Q: The target is the transcriptional regulator CitB from Vibrio: MMELIDVLIVEDETSIADVHSFYLKQTARFRPVGVAQSINEARNMVRILKPKLIFLDNYLPDGRGIEFLKELTHQPQAPDVIFITAASDMETVREAVRCGVFDYLLKPIAYDRVQNSLERYLKYISSLRANDSVNQRHVDEPI

The starting nanobody is: DVQLVESGGGLVQPGGSLRLSCAASESISSDENMAWYRQGPGEQRELVAVIKSPSDTKYADSVKGRFTISRDNAKNMVYLLMSNLRPEDTAVYYCNRVGGRPWGQGTQVTVSS

Co-folded model of the target and the binder:
């Protein structure tokens, strides 16, 4: 039994969003539930769709993704974020890391870099489920 | 590109009902999440309702309990049943895949006493 992980793509360039959507669908484990081309659209879609994971580009027509990320982290059940920005924007990357993003990806994005990030995310989610189900055993288990 | 044609709008009194229709030019995959949006005068387009599957629908708080989204994949149709309409529901209504482009012409809904 495999539950798909809902992903919102926040990216204003349609061709890039289509590539992300294609990569997500290739996994058979993630479902792209929408594409927001602005922060305003993203805010609206997060509220309604409640995705578990967001692919967040930093440069959007109505502002910076890093500011939207900060807005999200003030919410009690914020989605996990994979932050996407240009390699020349390492100050913003450091800021995103301080906000607790799950991962960051630098443009140009390669398929294997996306797949590695998604595989790590699946392991992360699996670890959280195991800890919830058998928390006492993990804590008290001797060697 | 899939072409989308919205219809069923019109002028209606507060408390009234309308059924909007969206015809797609090509078969819409049952895996595609389809949605209705609206754009009021001088406002940004906003998501109103989403249908992921026949048993999985979501709504903006402002329309929850009054609007019902549905789809008929055999006919390539998406519908929005709107009831208990209010003046603030006045807008051009559009359908699309969630985050999709391009937009159709939309269908005007005007709620006025």
């Amino acid at each position: 039994m495999m539950e798909l992980i809902d992903v919102l793509i926040v990216e204003d360039e349609t061709s890039i969003a289509d590539v992300h959507s294609f990569y997500l669908k290739q996994t058979a484990r993630f479902r792209p539930v929408g594409v927001a081309q602005s922060i305003n659209e993203a805010r609206n879609m997060v509220r309604i769709l409640k995705p578990k994971l967001i692919f967040l580009d930093n440069y959007l027509p109505d502002g910076r993704g890093i500011e939207f990320l900060k807005e999200l982290t003030h919410q009690p059940q914020a989605p996990d974020v994979i932050f996407i920005t240009a390699a020349s924007d390492m100050e913003t990357v450091r800021e995103a890391v301080r906000c607790g993003v799950f991962d960051y990806l630098l443009k140009p994005i390669a398929y294997d870099r996306v797949q590695n990030s998604l595989e790590r995310y699946l392991k992360y989610i699996s670890s959280l489920r195991a800890n919830d189900s058998v928390n006492q055993r993990h804590v008290d288990e001797p060697i | 590109d899939v072409q989308l044609v919205e219809s069923g709008g019109g002028l209606v009194q507060p408390g009234g009902s309308l059924r909007l229709s969206c015809a797609a030019s090509e078969s819409i995959s049952s895996d595609e999440n389809m949605a209705w949006y609206r754009q009021g005068p001088g406002e940004q387009r906003e998501l109103v309702a989403v249908i992921k599957s026949p048993s999985d629908t979501k709504y903006a708080d402002s329309v929850k309990g009054r609007f019902t989204i549905s789809r008929d994949n055999a006919k390539n149709m998406v519908y929005l049943l709107m009831s208990n309409l209010r003046p603030e529901d006045t807008a051009v209504y559009y359908c699309n895949r969630v985050g999709g482009r391009p937009w159709g012409q939309g269908t005007q809904v005007t709620v006025s006493s």

A: Every structure and outcome here is a computed prediction, plausible but not confirmed by measurement.

Q: Numbering sequentially along each chain, what does K52D in the binder's CDR2 do?

A: Computed binding goes down. K52 forms a salt bridge with target D6, while the variant cannot be placed reliably on the target. Repulsion between the new aspartate and D6 is a possible cause.

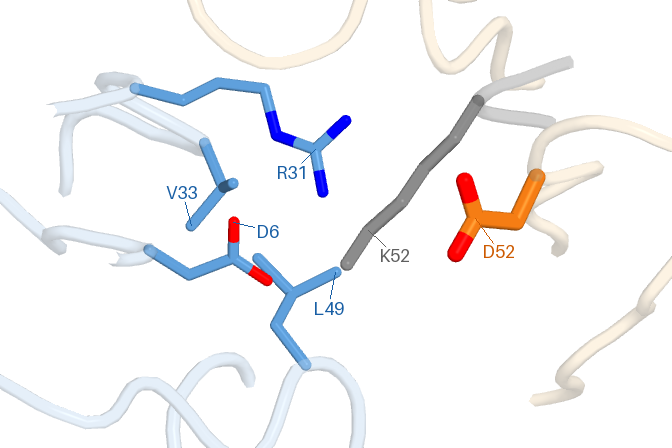
K52D with target D6, R31, V33 and L49, showing the old side chain in gray, the new in orange and target residues in blue. Dashes in these pictures mark polar contacts in a single prediction; the description keeps to bonds found in a majority of the models.

Q: What about K52Y?

A: Computed binding is about level, so K52 stays. Tyrosine trades the salt bridge for packing against target R31 and V33 and a hydrogen bond to the V33 backbone. Binder K58 takes over the bridge to D6, but other contacts disappear, including binder Q44's hydrogen bond to target N40. Gains and losses may cancel.

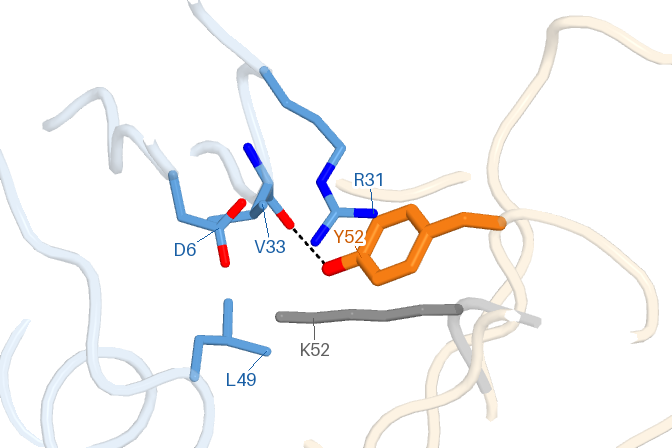
K52Y with target D6, R31, V33 and L49.

Q: How does N33P in CDR1 fare?

A: It roughly ties by the score and is not kept. Asparagine only grazes target P32 and V33, whereas proline rests against V33. That may be offset by binder Q44 losing its bond to target N40 and binder R101 its packing against target Q37.

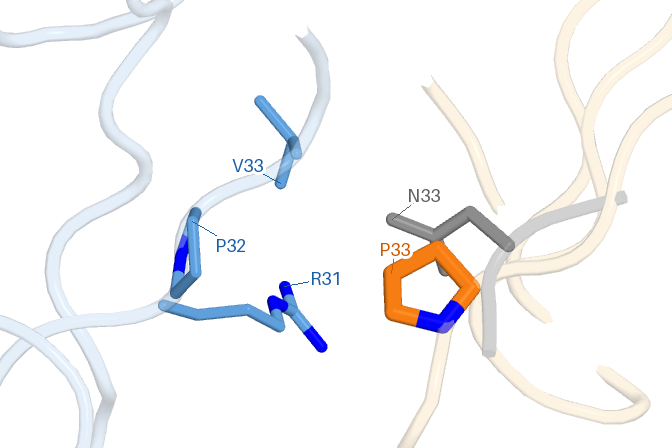
N33P with target R31, P32 and V33.

Q: And K52R?

A: Computed binding goes up, making this the best design so far. Arginine gives up the salt bridge to target D6 and lies against target R31, although both are positive. Arginines can stack their flat charged ends, which might explain the gain.

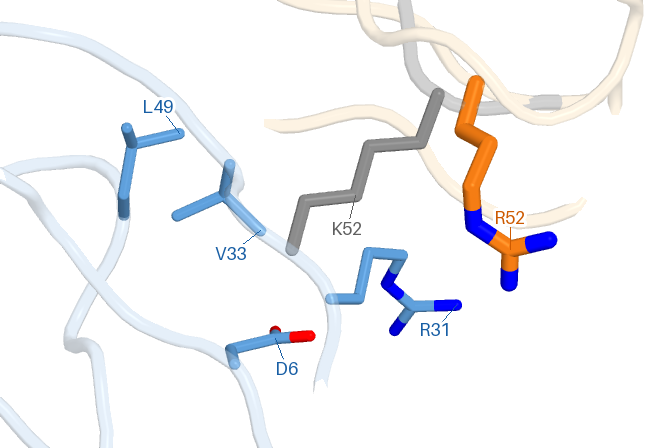
K52R with target D6, R31, V33 and L49.

Q: On that design, what comes of R52L together with V98T in CDR3?

A: The pair is superior by the score, and both carry forward. Leucine packs against target R31 and V33 without putting a like charge beside R31. Threonine, similar to valine in shape but bearing a hydroxyl, exchanges packing on target G34 and M45 for a hydrogen bond to the V33 backbone. Binder N33 also gains a bond to the backbone of target P32, and the backbone of binder S53 gains one to R31. This trial cannot divide the credit between the substitutions.

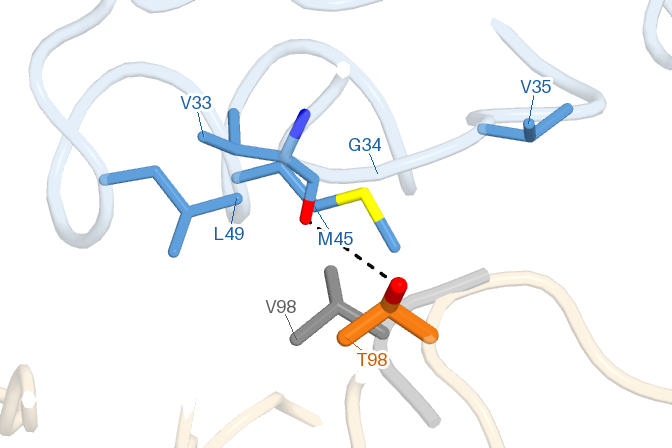
V98T with target V33, G34, V35, M45 and L49.

Q: What happens with Y59W in CDR2 plus T98L?

A: Computed binding drops sharply. Either aromatic at 59 only brushes target I48. Leucine at 98 contacts target G34 and M45, but its side chain cannot hydrogen-bond to V33. Bonds from binder N33 to target P32 and binder L47 to target N44 vanish too. The contacts point toward T98L, though it is not isolated.

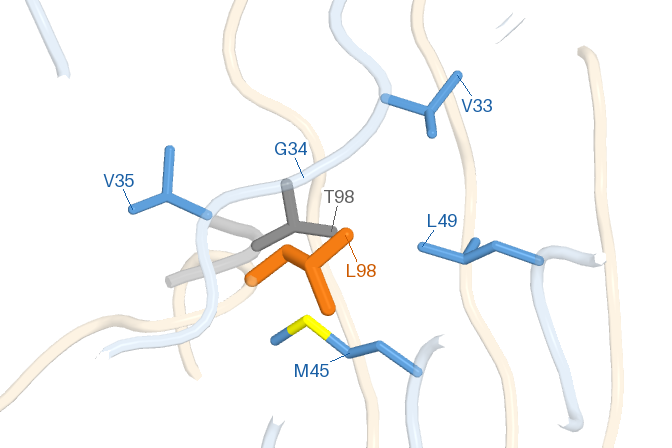
T98L with target V33, G34, V35, M45 and L49.

Q: And T98Y alone?

A: It is far inferior by the score. The ring spreads across target P32, V33, G34 and V35, but the bond to the V33 backbone is gone. Broad packing apparently cannot replace a small, well-placed polar group here.

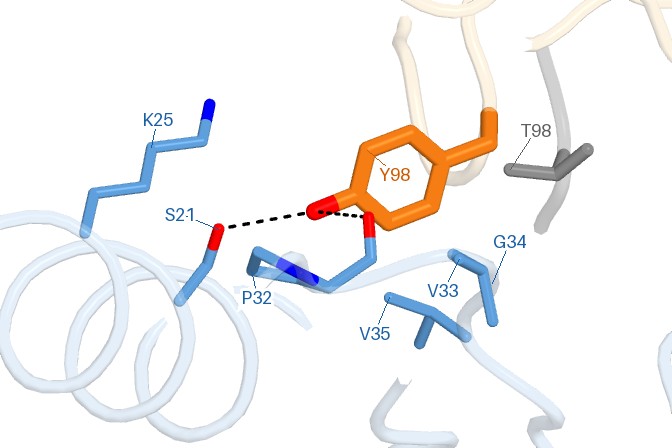
T98Y with target S21, K25, P32, V33, G34 and V35.

Q: What does N33Y do?

A: It lowers computed binding. Tyrosine leans on target R31 and V33 in place of asparagine's hydrogen bond to the P32 backbone, and binder S53 loses its bond to R31. Those polar links seem worth more than the ring's packing.

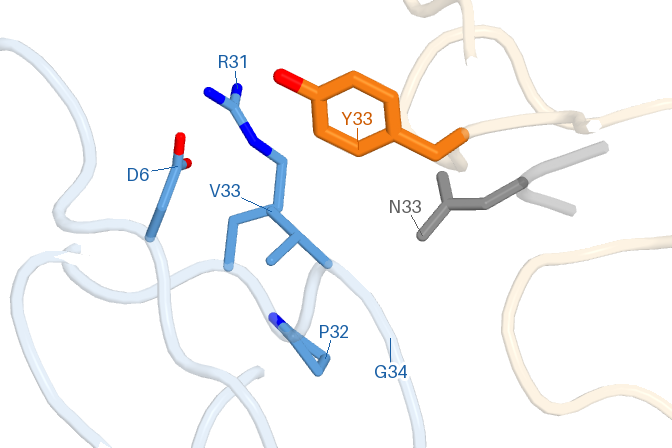
N33Y with target D6, R31, P32, V33 and G34.

Q: How about D56N in CDR2?

A: Computed binding falls steeply. Aspartate forms a salt bridge with target R31, which the similarly sized but neutral asparagine hardly contacts. Binder L52 and S53 lose their hold on R31 too, suggesting that the negative charge helps position it.

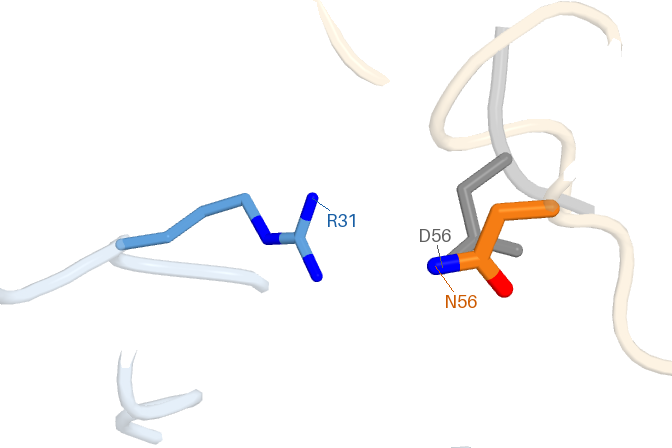
D56N with target R31.

Q: What is the result of L52T?

A: This design is much inferior by the score. Leucine sits against target R31 and V33, while the shorter threonine scarcely reaches either. Binder T98 also loses its bond to V33, so packing at 52 may support the neighboring contacts.

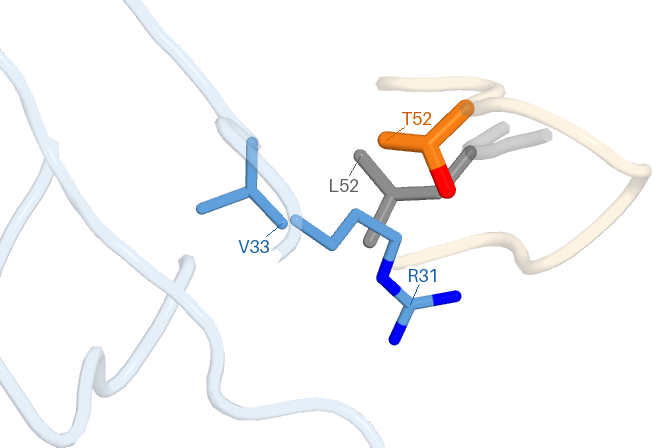
L52T with target R31 and V33.

Q: And D56S?

A: Computed binding goes down. Serine forfeits the salt bridge and only skims target R31. Binder K58 gains a bond to the backbone of target L49, and binder R101 meets target Q37, which may be why the loss is smaller than with asparagine.

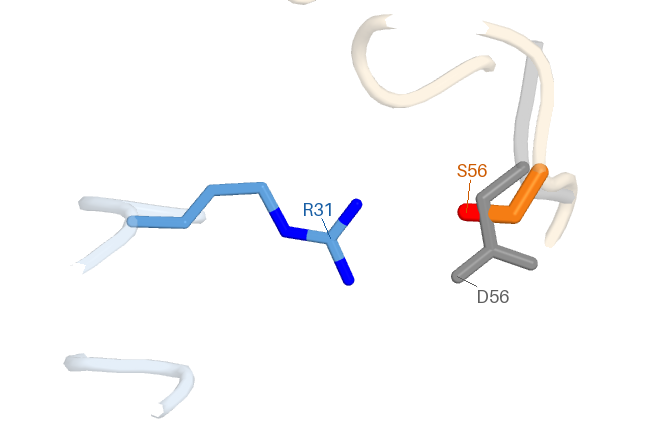
D56S with target R31.

Q: Where does T98I come out?

A: Inferior by the score. Isoleucine branches like threonine but lacks the hydroxyl, so it packs against target G34 and M45 instead of bonding to the V33 backbone. Binder L47 also loses contact with target L49. Branching alone appears insufficient.

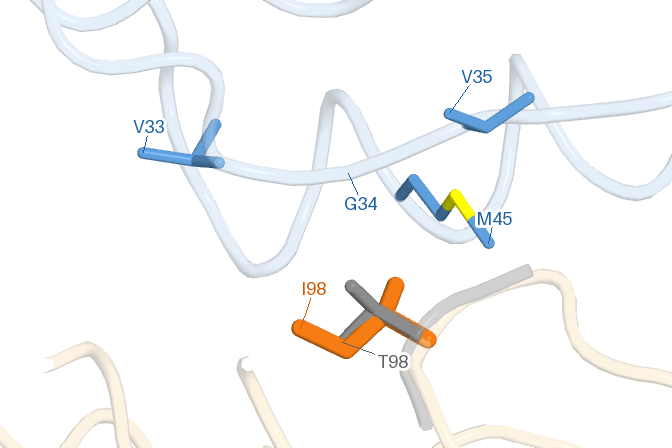
T98I with target V33, G34, V35 and M45.

Q: What about D56E combined with G99Y in CDR3?

A: Computed binding hardly moves, and neither is kept. Glutamate preserves the salt bridge with target R31 but comes near the negative target D6. Tyrosine rests on target V35, which glycine only grazes. Each substitution could be neutral, or their effects could cancel.

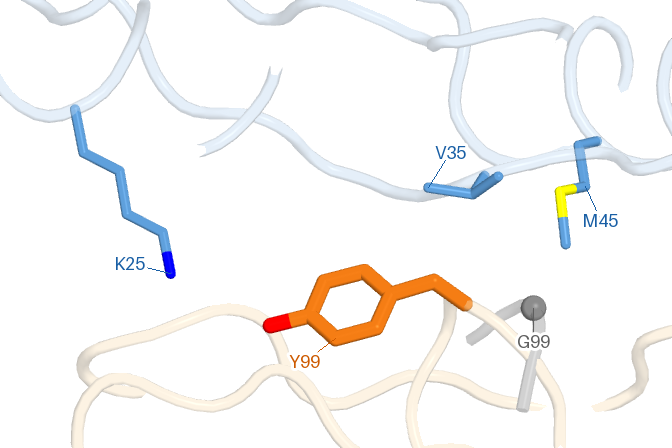
G99Y with target K25, V35 and M45.

Q: And L52D with R101H in CDR3?

A: Computed binding goes far down. The variant has no dependable modelled arrangement, so new contacts cannot explain it. In the best design so far, L52 packs against target R31 and V33 while R101 has no consistent partner. That casts suspicion on L52D, as does the earlier K52D, without isolating it.

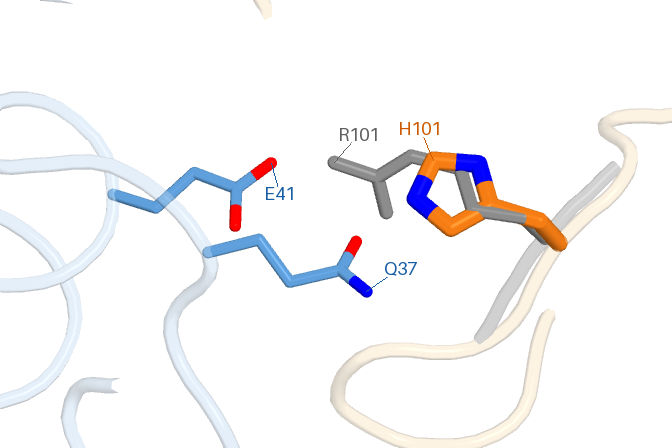
R101H laid onto the earlier design's pose, with target Q37 and E41.

Q: How do E32D in CDR1 and T98V do together?

A: By the score, they are inferior. Neither acid at binder position 32 steadily touches the target. Valine returns to target G34 and M45 and gives up the V33 backbone bond. This fits the other substitutions at 98, although E32D may contribute.

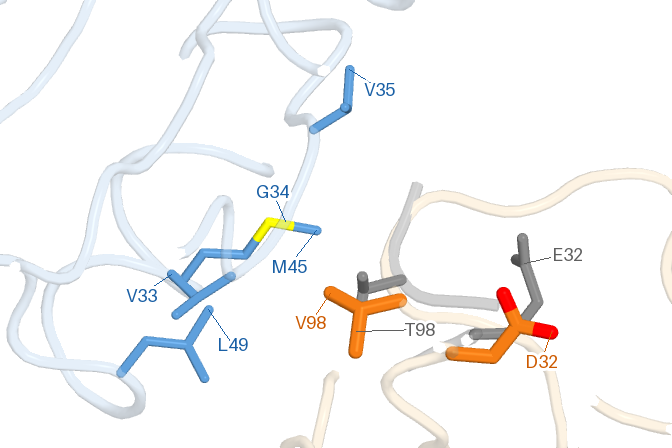
T98V and E32D with target V33, G34, V35, M45 and L49.

Q: What does K58E in CDR2 do?

A: It brings a large drop in computed binding. Both side chains lie against target L49, so the contacts do not explain it. One possibility is that a negative charge is unwelcome near target D6.

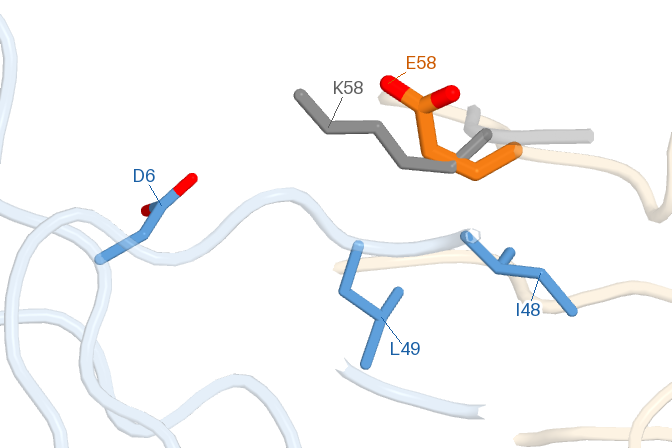
K58E with target D6, I48 and L49.

Q: And K58R?

A: Computed binding rises, and the substitution is kept. Arginine retains the packing on target L49 and adds a hydrogen bond to its backbone and a salt bridge with target D6, probably outweighing its closeness to the positive R31. Elsewhere, binder R97 gains a salt bridge with target D18, while binder S53 and T98 lose their bonds to target R31 and V33, respectively.

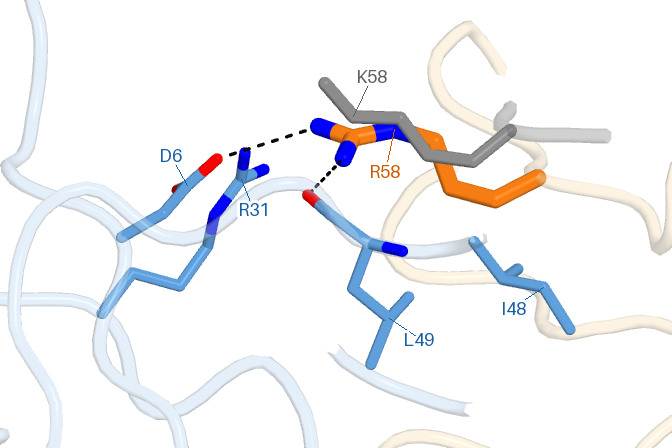
K58R with target D6, R31, I48 and L49.

Q: Which design is best overall?

A: The one carrying K52L, K58R and V98T, which has a confidently predicted interface and is far superior to the start by the score: DVQLVESGGGLVQPGGSLRLSCAASESISSDENMAWYRQGPGEQRELVAVILSPSDTRYADSVKGRFTISRDNAKNMVYLLMSNLRPEDTAVYYCNRTGGRPWGQGTQVTVSS

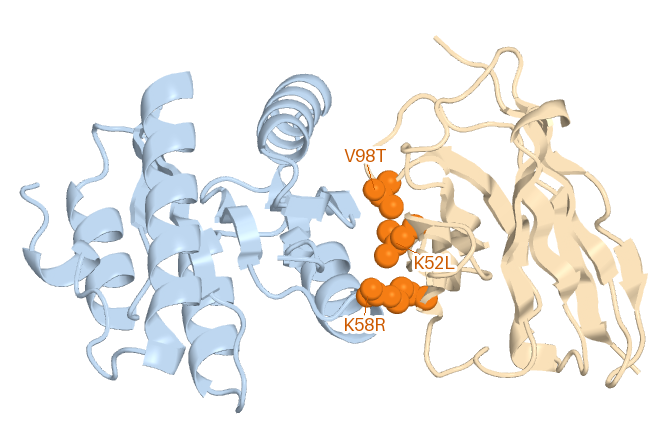
The final complex, with the target pale blue, the binder pale orange and side chains that differ from the start as orange spheres.

Q: What does this target want from a binder?

A: The predictions favor a CDR2 with leucine at 52 against target R31 and V33, an acid at 56 paired with R31, and arginine at 58 reaching target D6 and L49. They also favor small polar side chains along the target's exposed backbone: binder N33 bonds to P32, and binder T98, in the final design, bonds to V35 while packing against G34, V35 and M45. Binder L47, V50 and A60 cover the target's hydrophobic patch of M45, I48 and L49.

They disfavor acids at binder positions 52 and 58, a short side chain at 52, a neutral one at 56, tyrosine at 33, and bulky or purely hydrophobic residues at 98.